# Mutating a minibinder against 6-carboxy-5,6,7,8-tetrahydropterin synthase

The target is the bacterial enzyme 6-carboxy-5,6,7,8-tetrahydropterin synthase. The site spans several strands and the loops and helices beside them, and the binder is a 64-residue miniprotein. Every structure and outcome described here comes from computational prediction, with nothing measured.

Target sequence: MEKEVCTLTRVYRFSAAHRLHSPRYSDEENRRIFGKCNNPKGHGHDYYIEVTVTGNIDSETGMIVSVDYLDRVVKEIIDELDHKRLDIEVPYFMEFQPSGENIVKYLWLQLEQRIKGVKLFHLKLWETRDNYFEFFKEE

Starting binder: QDDDDPVETTQKVFDEDGNELASVTLRTPYKNGAHEYDIDETEDAYEFTFYLRDGNSTTIEVPK

Computed backbone of the complex, before any changes:
Amino acid sequence: MEKEVCTLTRVYRFSAAHRLHSPRYSDEENRRIFGKCNNPKGHGHDYYIEVTVTGNIDSETGMIVSVDYLDRVVKEIIDELDHKRLDIEVPYFMEFQPSGENIVKYLWLQLEQRIKGVKLFHLKLWETRDNYFEFFKEE
Amino acid sequence: QDDDDPVETTQKVFDEDGNELASVTLRTPYKNGAHEYDIDETEDAYEFTFYLRDGNSTTIEVPK
Repeated sequence: MEKEVCTLTRVYRFSAAHRLHSPRYSDEENRRIFGKCNNPKGHGHDYYIEVTVTGNIDSETGMIVSVDYLDRVVKEIIDELDHKRLDIEVPYFMEFQPSGENIVKYLWLQLEQRIKGVKLFHLKLWETRDNYFEFFKEE
Repeated sequence: QDDDDPVETTQKVFDEDGNELASVTLRTPYKNGAHEYDIDETEDAYEFTFYLRDGNSTTIEVPK
């Protein structure tokens, strides 16, 4: 029997800067590996995050989740990153490189804990016009 | 958030000890954010270059 799936995607923007750097590499190795992201003064992006959730359609409201509720939960989390130098100002990224991969994974971990009543289905983080990072869990 | 509503991007420069040296704010339409921005240092200023999603760029100098 086929299972019906309904999703909602909302898109949010936040601004963040980062430096990717390893003390195990020479300065030349760091520049070669991380490129522009190694700038000690920082390098940044206006990120766009697509948040996709899934759930049952409520018979009274016709919705899987309140948009206002979802927006509040997501904005509380992305406000922690917004206008920040991630590797200096955000404790998680003092331990983990603030790469696009780790940022989207971090957002998944935070959202998964805080979203109630619906299930986090998929994240897509746009770092530049040309690249994005996706995160989801397979069954 | 309306696609044309202006939204702020704030960039900061830090020293090696994590102290903030300078900052700048750029307002862009929501849909036309800075997909990349860089900081260069000159003798007298920090230069922040913002590369917008529409292909335009702008540079802002902040005195030291």

At the start, the binder's first strand runs past target R13, H83 and E89, while its third strand lies along target G44, H45 and D46. Each candidate adds mutations to the working design, meaning the best binder so far.

## 1. I39V

Before I39V goes on the order sheet, is it predicted to hurt binding?

Result: No, it is predicted to help, and V39 enters the working design. Like isoleucine, this third-strand valine rests against target K41 and makes a backbone hydrogen bond to target N39, so its own contacts do not explain the gain. Hydrogen bonds appearing elsewhere may contribute, including binder Q11 to the backbone of target G42 and binder D38 to target N39.

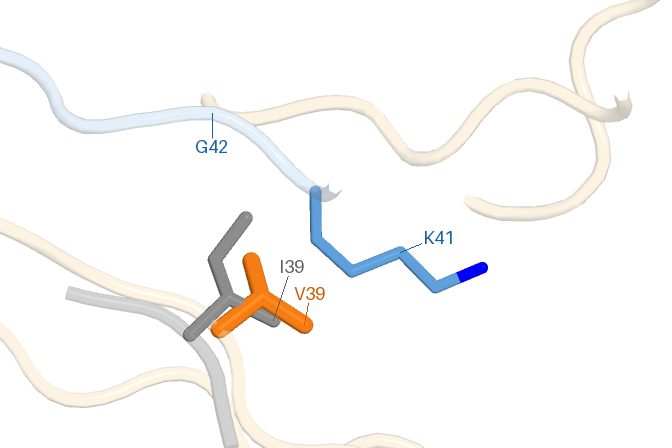
I39V beside target K41 and G42, with the old side chain in gray, the new one in orange and target residues in blue. These views use one predicted model apiece and draw its polar contacts as dashes; the text follows the consensus of the predictions, so the two can differ.

## 2. K12E and H35Y

Do K12E and H35Y make the modelled binder stickier?

Result: No, it is predicted to be far less sticky, and neither is kept. On the first strand, binder K12 forms a salt bridge with target E89 and a hydrogen bond to the backbone of target H83. Glutamate loses both and puts a negative charge beside E89. On the third strand, binder Y35 gains contact with target T128 and a hydrogen bond to target R129. The charge reversal looks the likelier cause, though the effects are not separated.

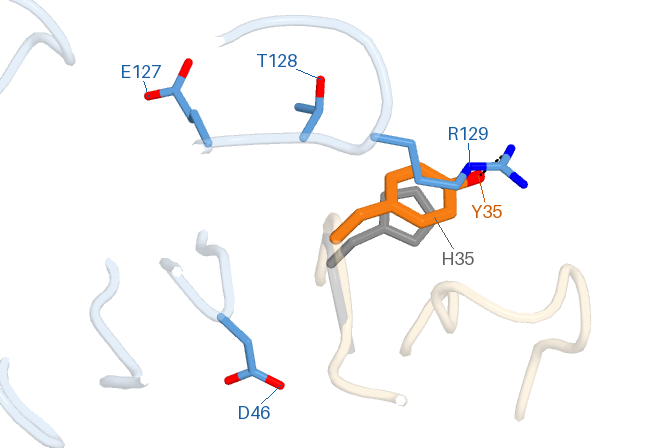
H35Y with target D46, E127, T128 and R129.

## 3. K12E and G33R

What do K12E and G33R do to predicted affinity?

Result: They lower it sharply in the prediction, so both are dropped. Here binder E12 touches and hydrogen-bonds to target H83, but the salt bridge to target E89 is again missing. In a binder loop, R33 leans on and hydrogen-bonds to target Y48, which glycine only grazed. The new contacts apparently fall short of what is lost, and either mutation could contribute.

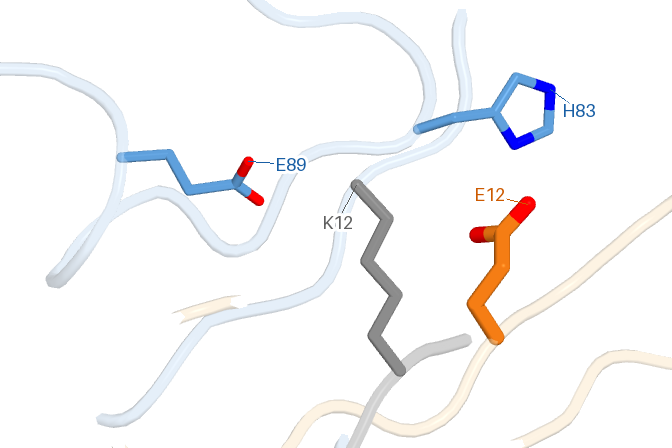
K12E with target H83 and E89.

## 4. H35R and Y37F

Are H35R and Y37F worth making?

Result: Probably not; binding is predicted to fall, and the working design stands. Binder F37 nestles against target A16, A17, G44 and H45, but it lacks the hydroxyl and loses tyrosine's hydrogen bonds to target S15 and the backbone of A16 and H45. Binder R35 gives up histidine's contact with target R129, itself positively charged. Either loss could account for the decline.

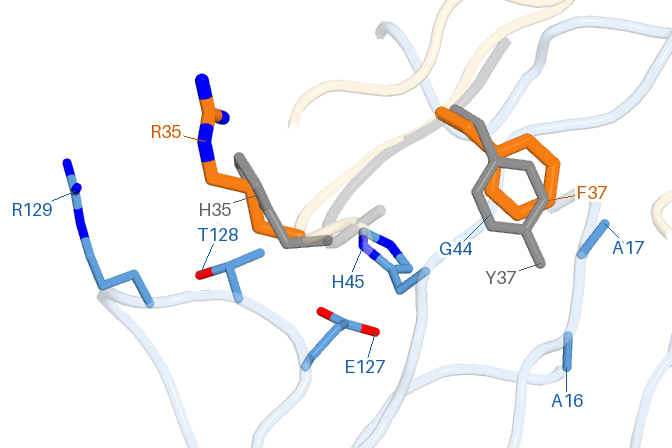
Y37F and H35R with target A16, A17, G44, H45 and E127 to R129.

## 5. Q11F

Is the computed effect of Q11F on affinity enhancing, neutral or detrimental?

Result: About neutral in the prediction, so the working design retains Q11. This first-strand glutamine hydrogen-bonds to the backbone of target G42, whereas phenylalanine lays its ring against target A17 and G42. A polar contact seems to be traded for a nonpolar one of similar value.

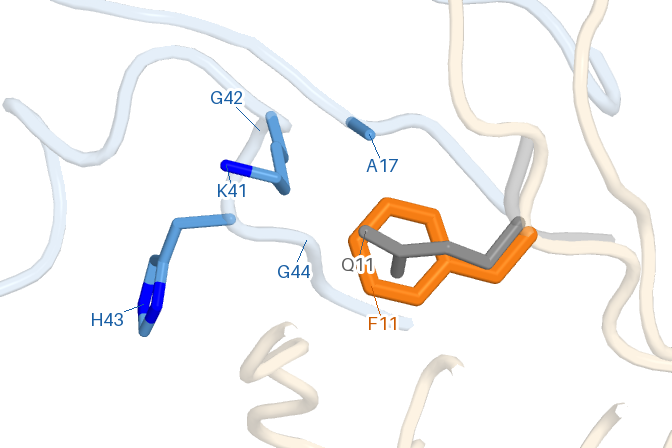
Q11F with target A17 and K41 to G44.

## 6. K12H and A34H

If the working design acquires K12H and A34H, which way is binding expected to move?

Result: Steeply downward, by prediction, and neither is adopted. Binder H12 touches target H83 but loses lysine's hydrogen bond there and its salt bridge with target E89. In the binder loop, H34 sits against target D46 without the hydrogen bonds that alanine's backbone made to it. Both positions surrender polar links, so the blame cannot be assigned to one.

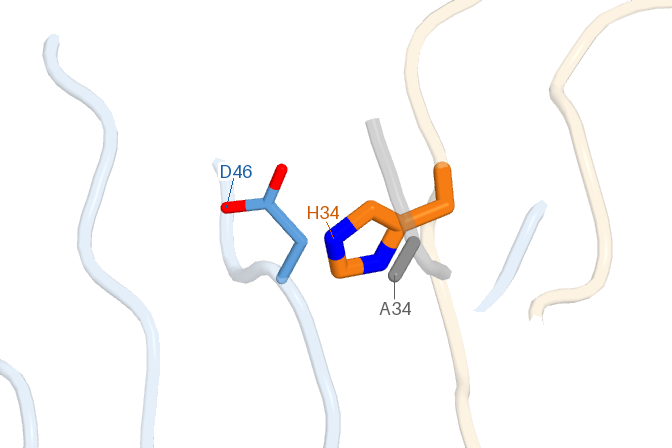
A34H beside target D46.

## 7. Y30F and H35Y

Before Y30F and H35Y are ordered, do the models say they hurt binding?

Result: No, predicted binding improves, and both join the working design. Binder loop residue Y30 touches target R13 and Y48. Phenylalanine also reaches target V11 and Y12 and adds a backbone hydrogen bond to R13, perhaps because the ring settles more closely without a hydroxyl. Binder Y35 spans target T128 and R129, where the smaller histidine covered just R129. Both rings make broader contact, and the credit belongs to the pair.

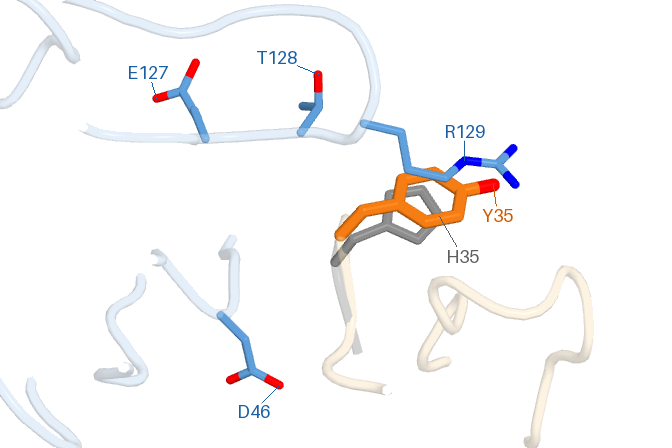
H35Y near target D46 and E127 to R129.

## 8. E8D and K12E

Is the binder predicted to be stickier with E8D and K12E?

Result: No, it is computed to be much less sticky, and both are discarded. Binder position 8, on the first strand, only brushes target R13, S15 and H83 with either acid. Binder E12 loses lysine's links to target H83 and E89 and faces the latter with a like charge. K12E has now fared badly with three different partners, which strongly suggests that losing the lysine is costly.

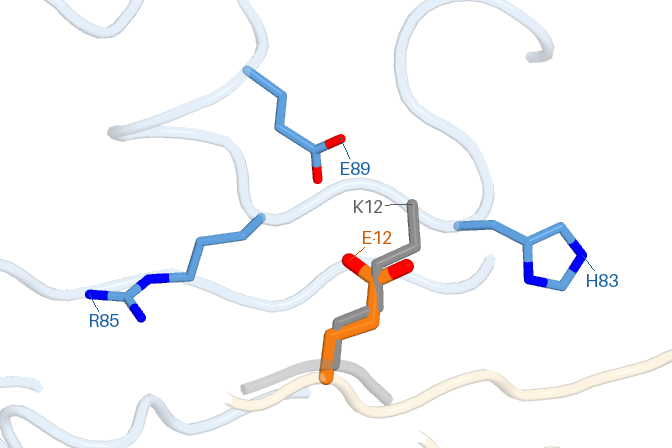
K12E with target H83, R85 and E89.

## 9. Y35H and V39I

What happens to computed affinity with Y35H and V39I?

Result: Predicted affinity drops a long way, so binder Y35 and V39 stay. Both mutations restore starting residues. Binder H35 still meets target T128 and R129, binder I39 still meets target K41, and both keep their backbone hydrogen bonds. Binder E36 loses some close contact with target K36, but the contacts do not explain so large a fall.

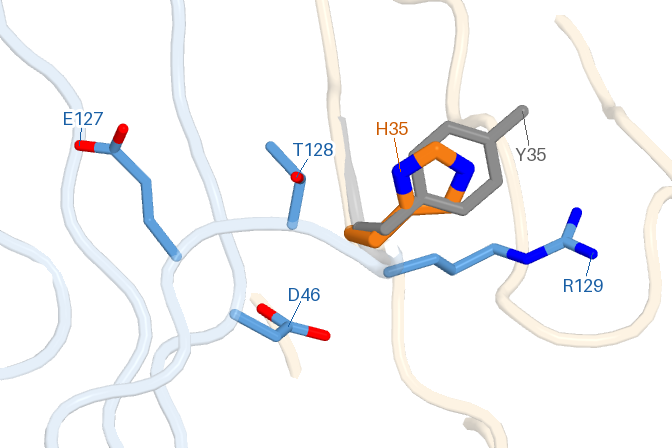
Y35H with target D46, E127, T128 and R129.

## 10. R53Y

How about R53Y: is it worth it?

Result: Probably not; weaker binding is expected, and R53 remains. This binder loop arginine lies against target Y48 and R129. Tyrosine keeps both contacts, adds target T128 and hydrogen-bonds to its backbone. The candidate fares worse despite these additions, leaving the cause unclear.

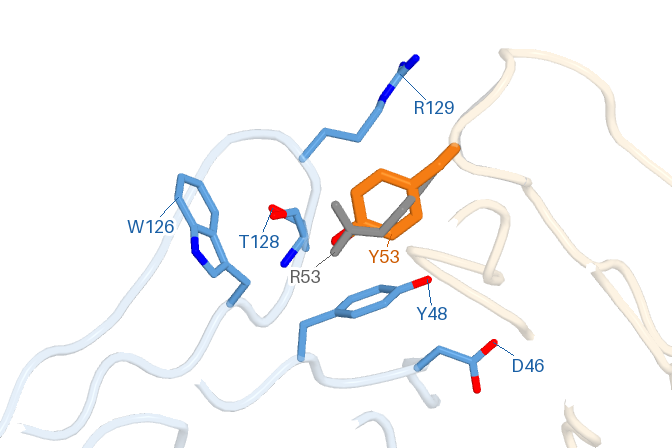
R53Y with target D46, Y48, W126, T128 and R129.

## 11. G33R

Does G33R count as enhancing, neutral or detrimental for modelled affinity?

Result: It is predicted to be detrimental, and the glycine is kept. Binder R33 gains a salt bridge with target D46 and contacts target Y48, but also brings its positive charge close to target R13. Meanwhile binder T9 loses its hold on D46, and binder T28 loses its hydrogen bond to R13. The arginine may be competing for partners the binder already uses.

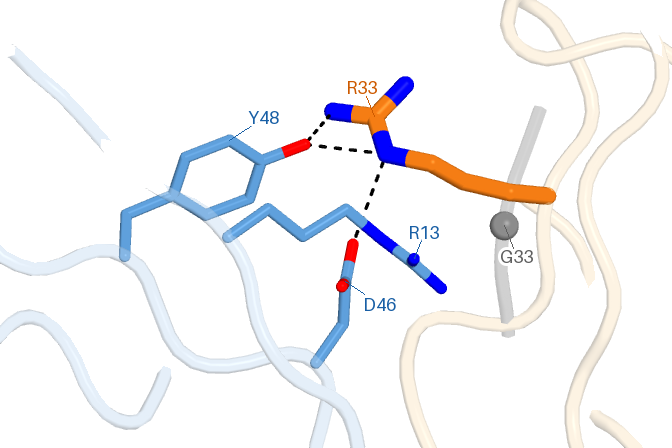
G33R with target R13, D46 and Y48, the old binder laid onto the new pose.

## 12. G33S and Y35H

Supposing the working design takes on G33S and Y35H, where does predicted binding go?

Result: Far downward in the models, so neither is carried forward. Binder S33 hydrogen-bonds to target D46, replacing glycine's backbone bond to target Y48. Binder H35 also turns to D46, through its backbone, and leaves target H45, T128 and R129. As with G33R, binder T9 and T28 lose their respective bonds to target D46 and R13. That echo suggests replacing the glycine disturbs this region, although Y35H may add to the damage.

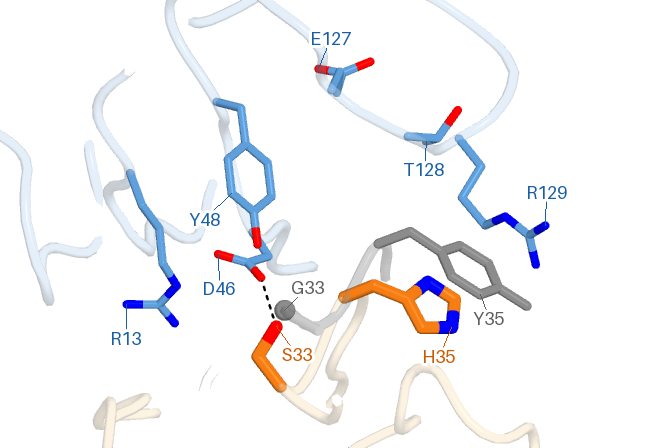
Y35H and G33S with target R13, D46, Y48 and E127 to R129.

## 13. F30L

Ahead of ordering F30L, should we expect it to hurt binding?

Result: Yes, predicted binding suffers badly, and F30 stays. The binder's phenylalanine covers target V11, Y12, R13 and Y48, while the leucine side chain rests only on R13. Neighbouring binder residues T28 and P29 also lose their hydrogen bonds to that arginine. Hydrophobicity alone seems insufficient here, and a broad, flat ring probably fits the strand surface better.

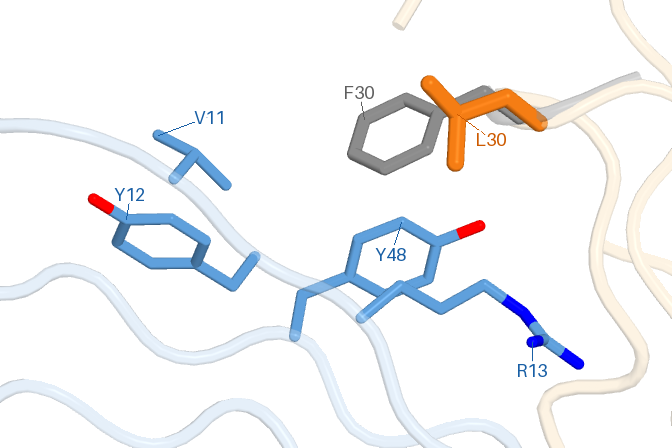
F30L with target V11, Y12, R13 and Y48.

## 14. E43D

Does E43D give a stickier binder in the prediction?

Result: No, it is modelled as about equally sticky, and the working design is unchanged. Binder position 43 lies in a loop, and neither residue there makes lasting contact with the target. Shortening such a side chain while preserving its charge plausibly leaves the interface alone.

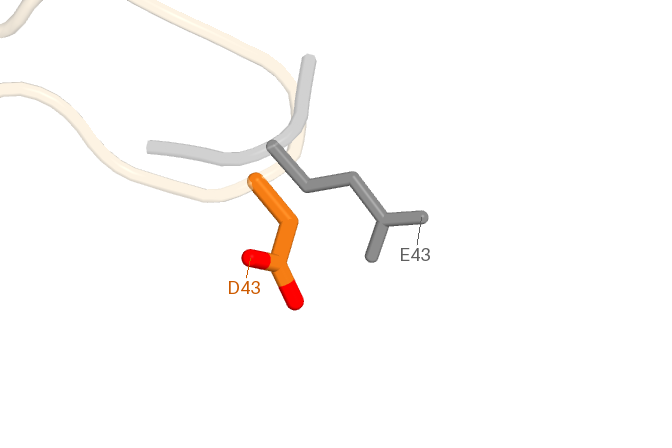
E43D, with no target residue close enough to be drawn.

## 15. Q11F

What does Q11F do to the predicted affinity of the present working design?

Result: It raises computed affinity, and F11 is adopted. The ring lies against target A17 and G42, as in candidate 5. The difference may be what it replaces: binder Q11 lost its hydrogen bond to target G42 in candidate 7 and now only skims the surface, so phenylalanine adds contact at little cost. Binder Y37 also regains a hydrogen bond to the backbone of target H45.

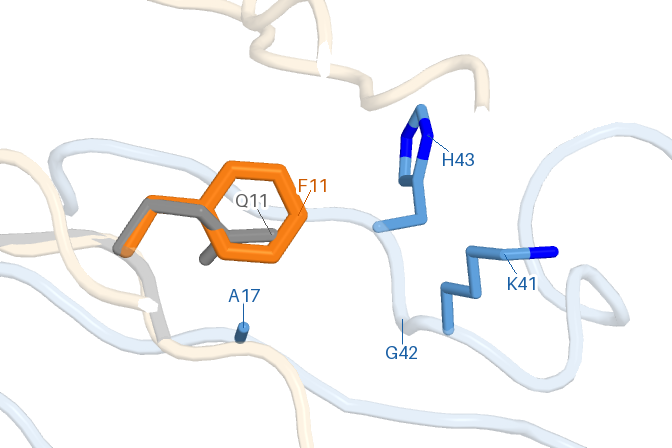
Q11F with target A17, K41, G42 and H43.

## 16. V7E

How is V7E expected to affect affinity: is it enhancing, neutral or detrimental?

Result: Strongly detrimental in the prediction, so V7 is retained. This first-strand valine touches target R13, and glutamate keeps that contact while adding a salt bridge. The contacts do not explain the loss. Possibly the charge is costly to strip of water, or glutamate supports the strand less well than valine.

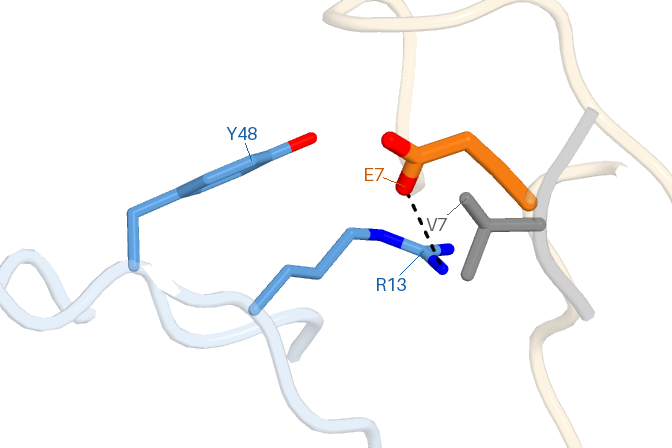
V7E with target R13 and Y48.

## 17. Y35M

Is Y35M a worthwhile change?

Result: Probably not; a large fall in binding is predicted, and Y35 stays. In the working design this tyrosine lies across target T128 and R129 and hydrogen-bonds to the latter. Methionine still touches R129 and keeps the backbone bond to target H45, but loses the rest. Binder T28 and P29 also lose their bonds to target R13. A flexible chain appears to be a poor substitute for the rigid ring and its hydroxyl.

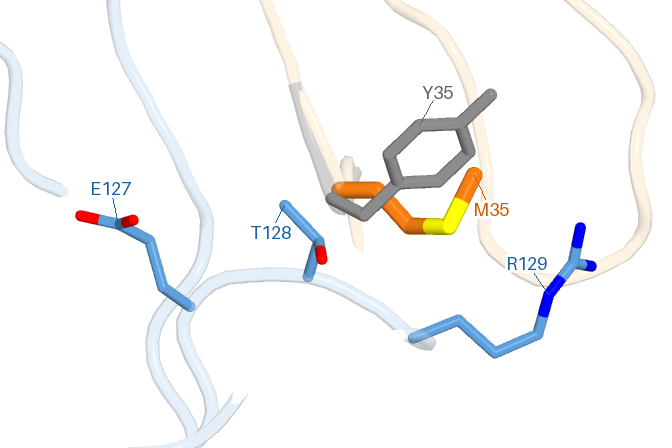
Y35M with target E127, T128 and R129.

## 18. F14Y

With F14Y added to the working design, which way would modelled binding move?

Result: Sharply downward, the prediction says, and F14 is kept. This first-strand phenylalanine sits against target R85, I88 and E89. Tyrosine still touches R85 and I88 and now hydrogen-bonds to E89, while binder K12 loses both its salt bridge to that glutamate and its bond to target H83. The added hydroxyl may displace the lysine from a more valuable interaction.

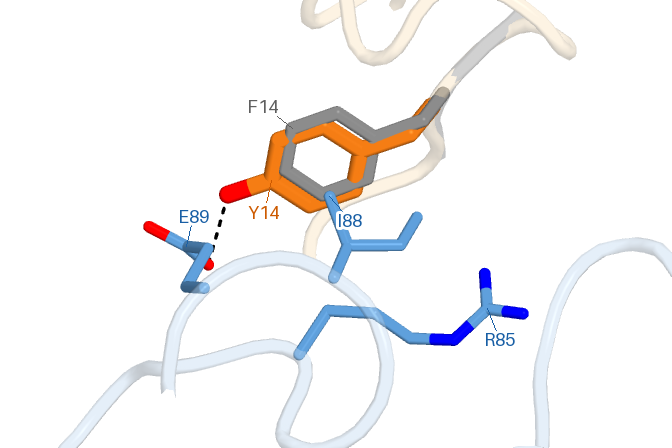
F14Y with target R85, I88 and E89.

## The final design

The best design overall is candidate 15, which carries Q11F, Y30F, H35Y and I39V. It is predicted to bind far better than the starting binder, and its interface is modelled with confidence.

Final binder: QDDDDPVETTFKVFDEDGNELASVTLRTPFKNGAYEYDVDETEDAYEFTFYLRDGNSTTIEVPK

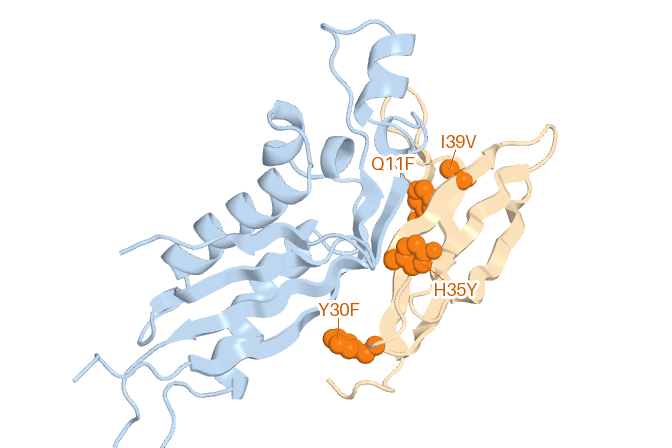
The final complex, with the target in pale blue, the binder in pale orange and side chains that differ from the start as orange spheres.

## What does this target want from a binder?

The predictions favor aromatic side chains around a framework of backbone hydrogen bonds, which joins binder A34, Y35 and Y37 to target D46, H45 and G44. Binder position 30 does best with phenylalanine over target V11, Y12, R13 and Y48, and position 35 with tyrosine against target T128 and R129. Leucine at 30 and methionine at 35 each fare much worse. Phenylalanine at binder position 11 helps in the design where glutamine has no hydrogen bond to give up, and valine is preferred to isoleucine at 39.

Near target H83 and E89, the models favor lysine at binder position 12 with phenylalanine at 14. The lysine is never mutated alone, but every candidate that loses its salt bridge fares far worse. Tyrosine at binder position 37 and alanine at 34 also look worth keeping, though that evidence comes only from paired mutations.

The predictions argue against replacing binder G33, putting glutamate at position 7, or putting tyrosine at 14 or 53. Each of those changes makes a new hydrogen bond or salt bridge, yet predicted binding falls. The models favor leaving the existing polar links to target R13, D46 and E89 undisturbed.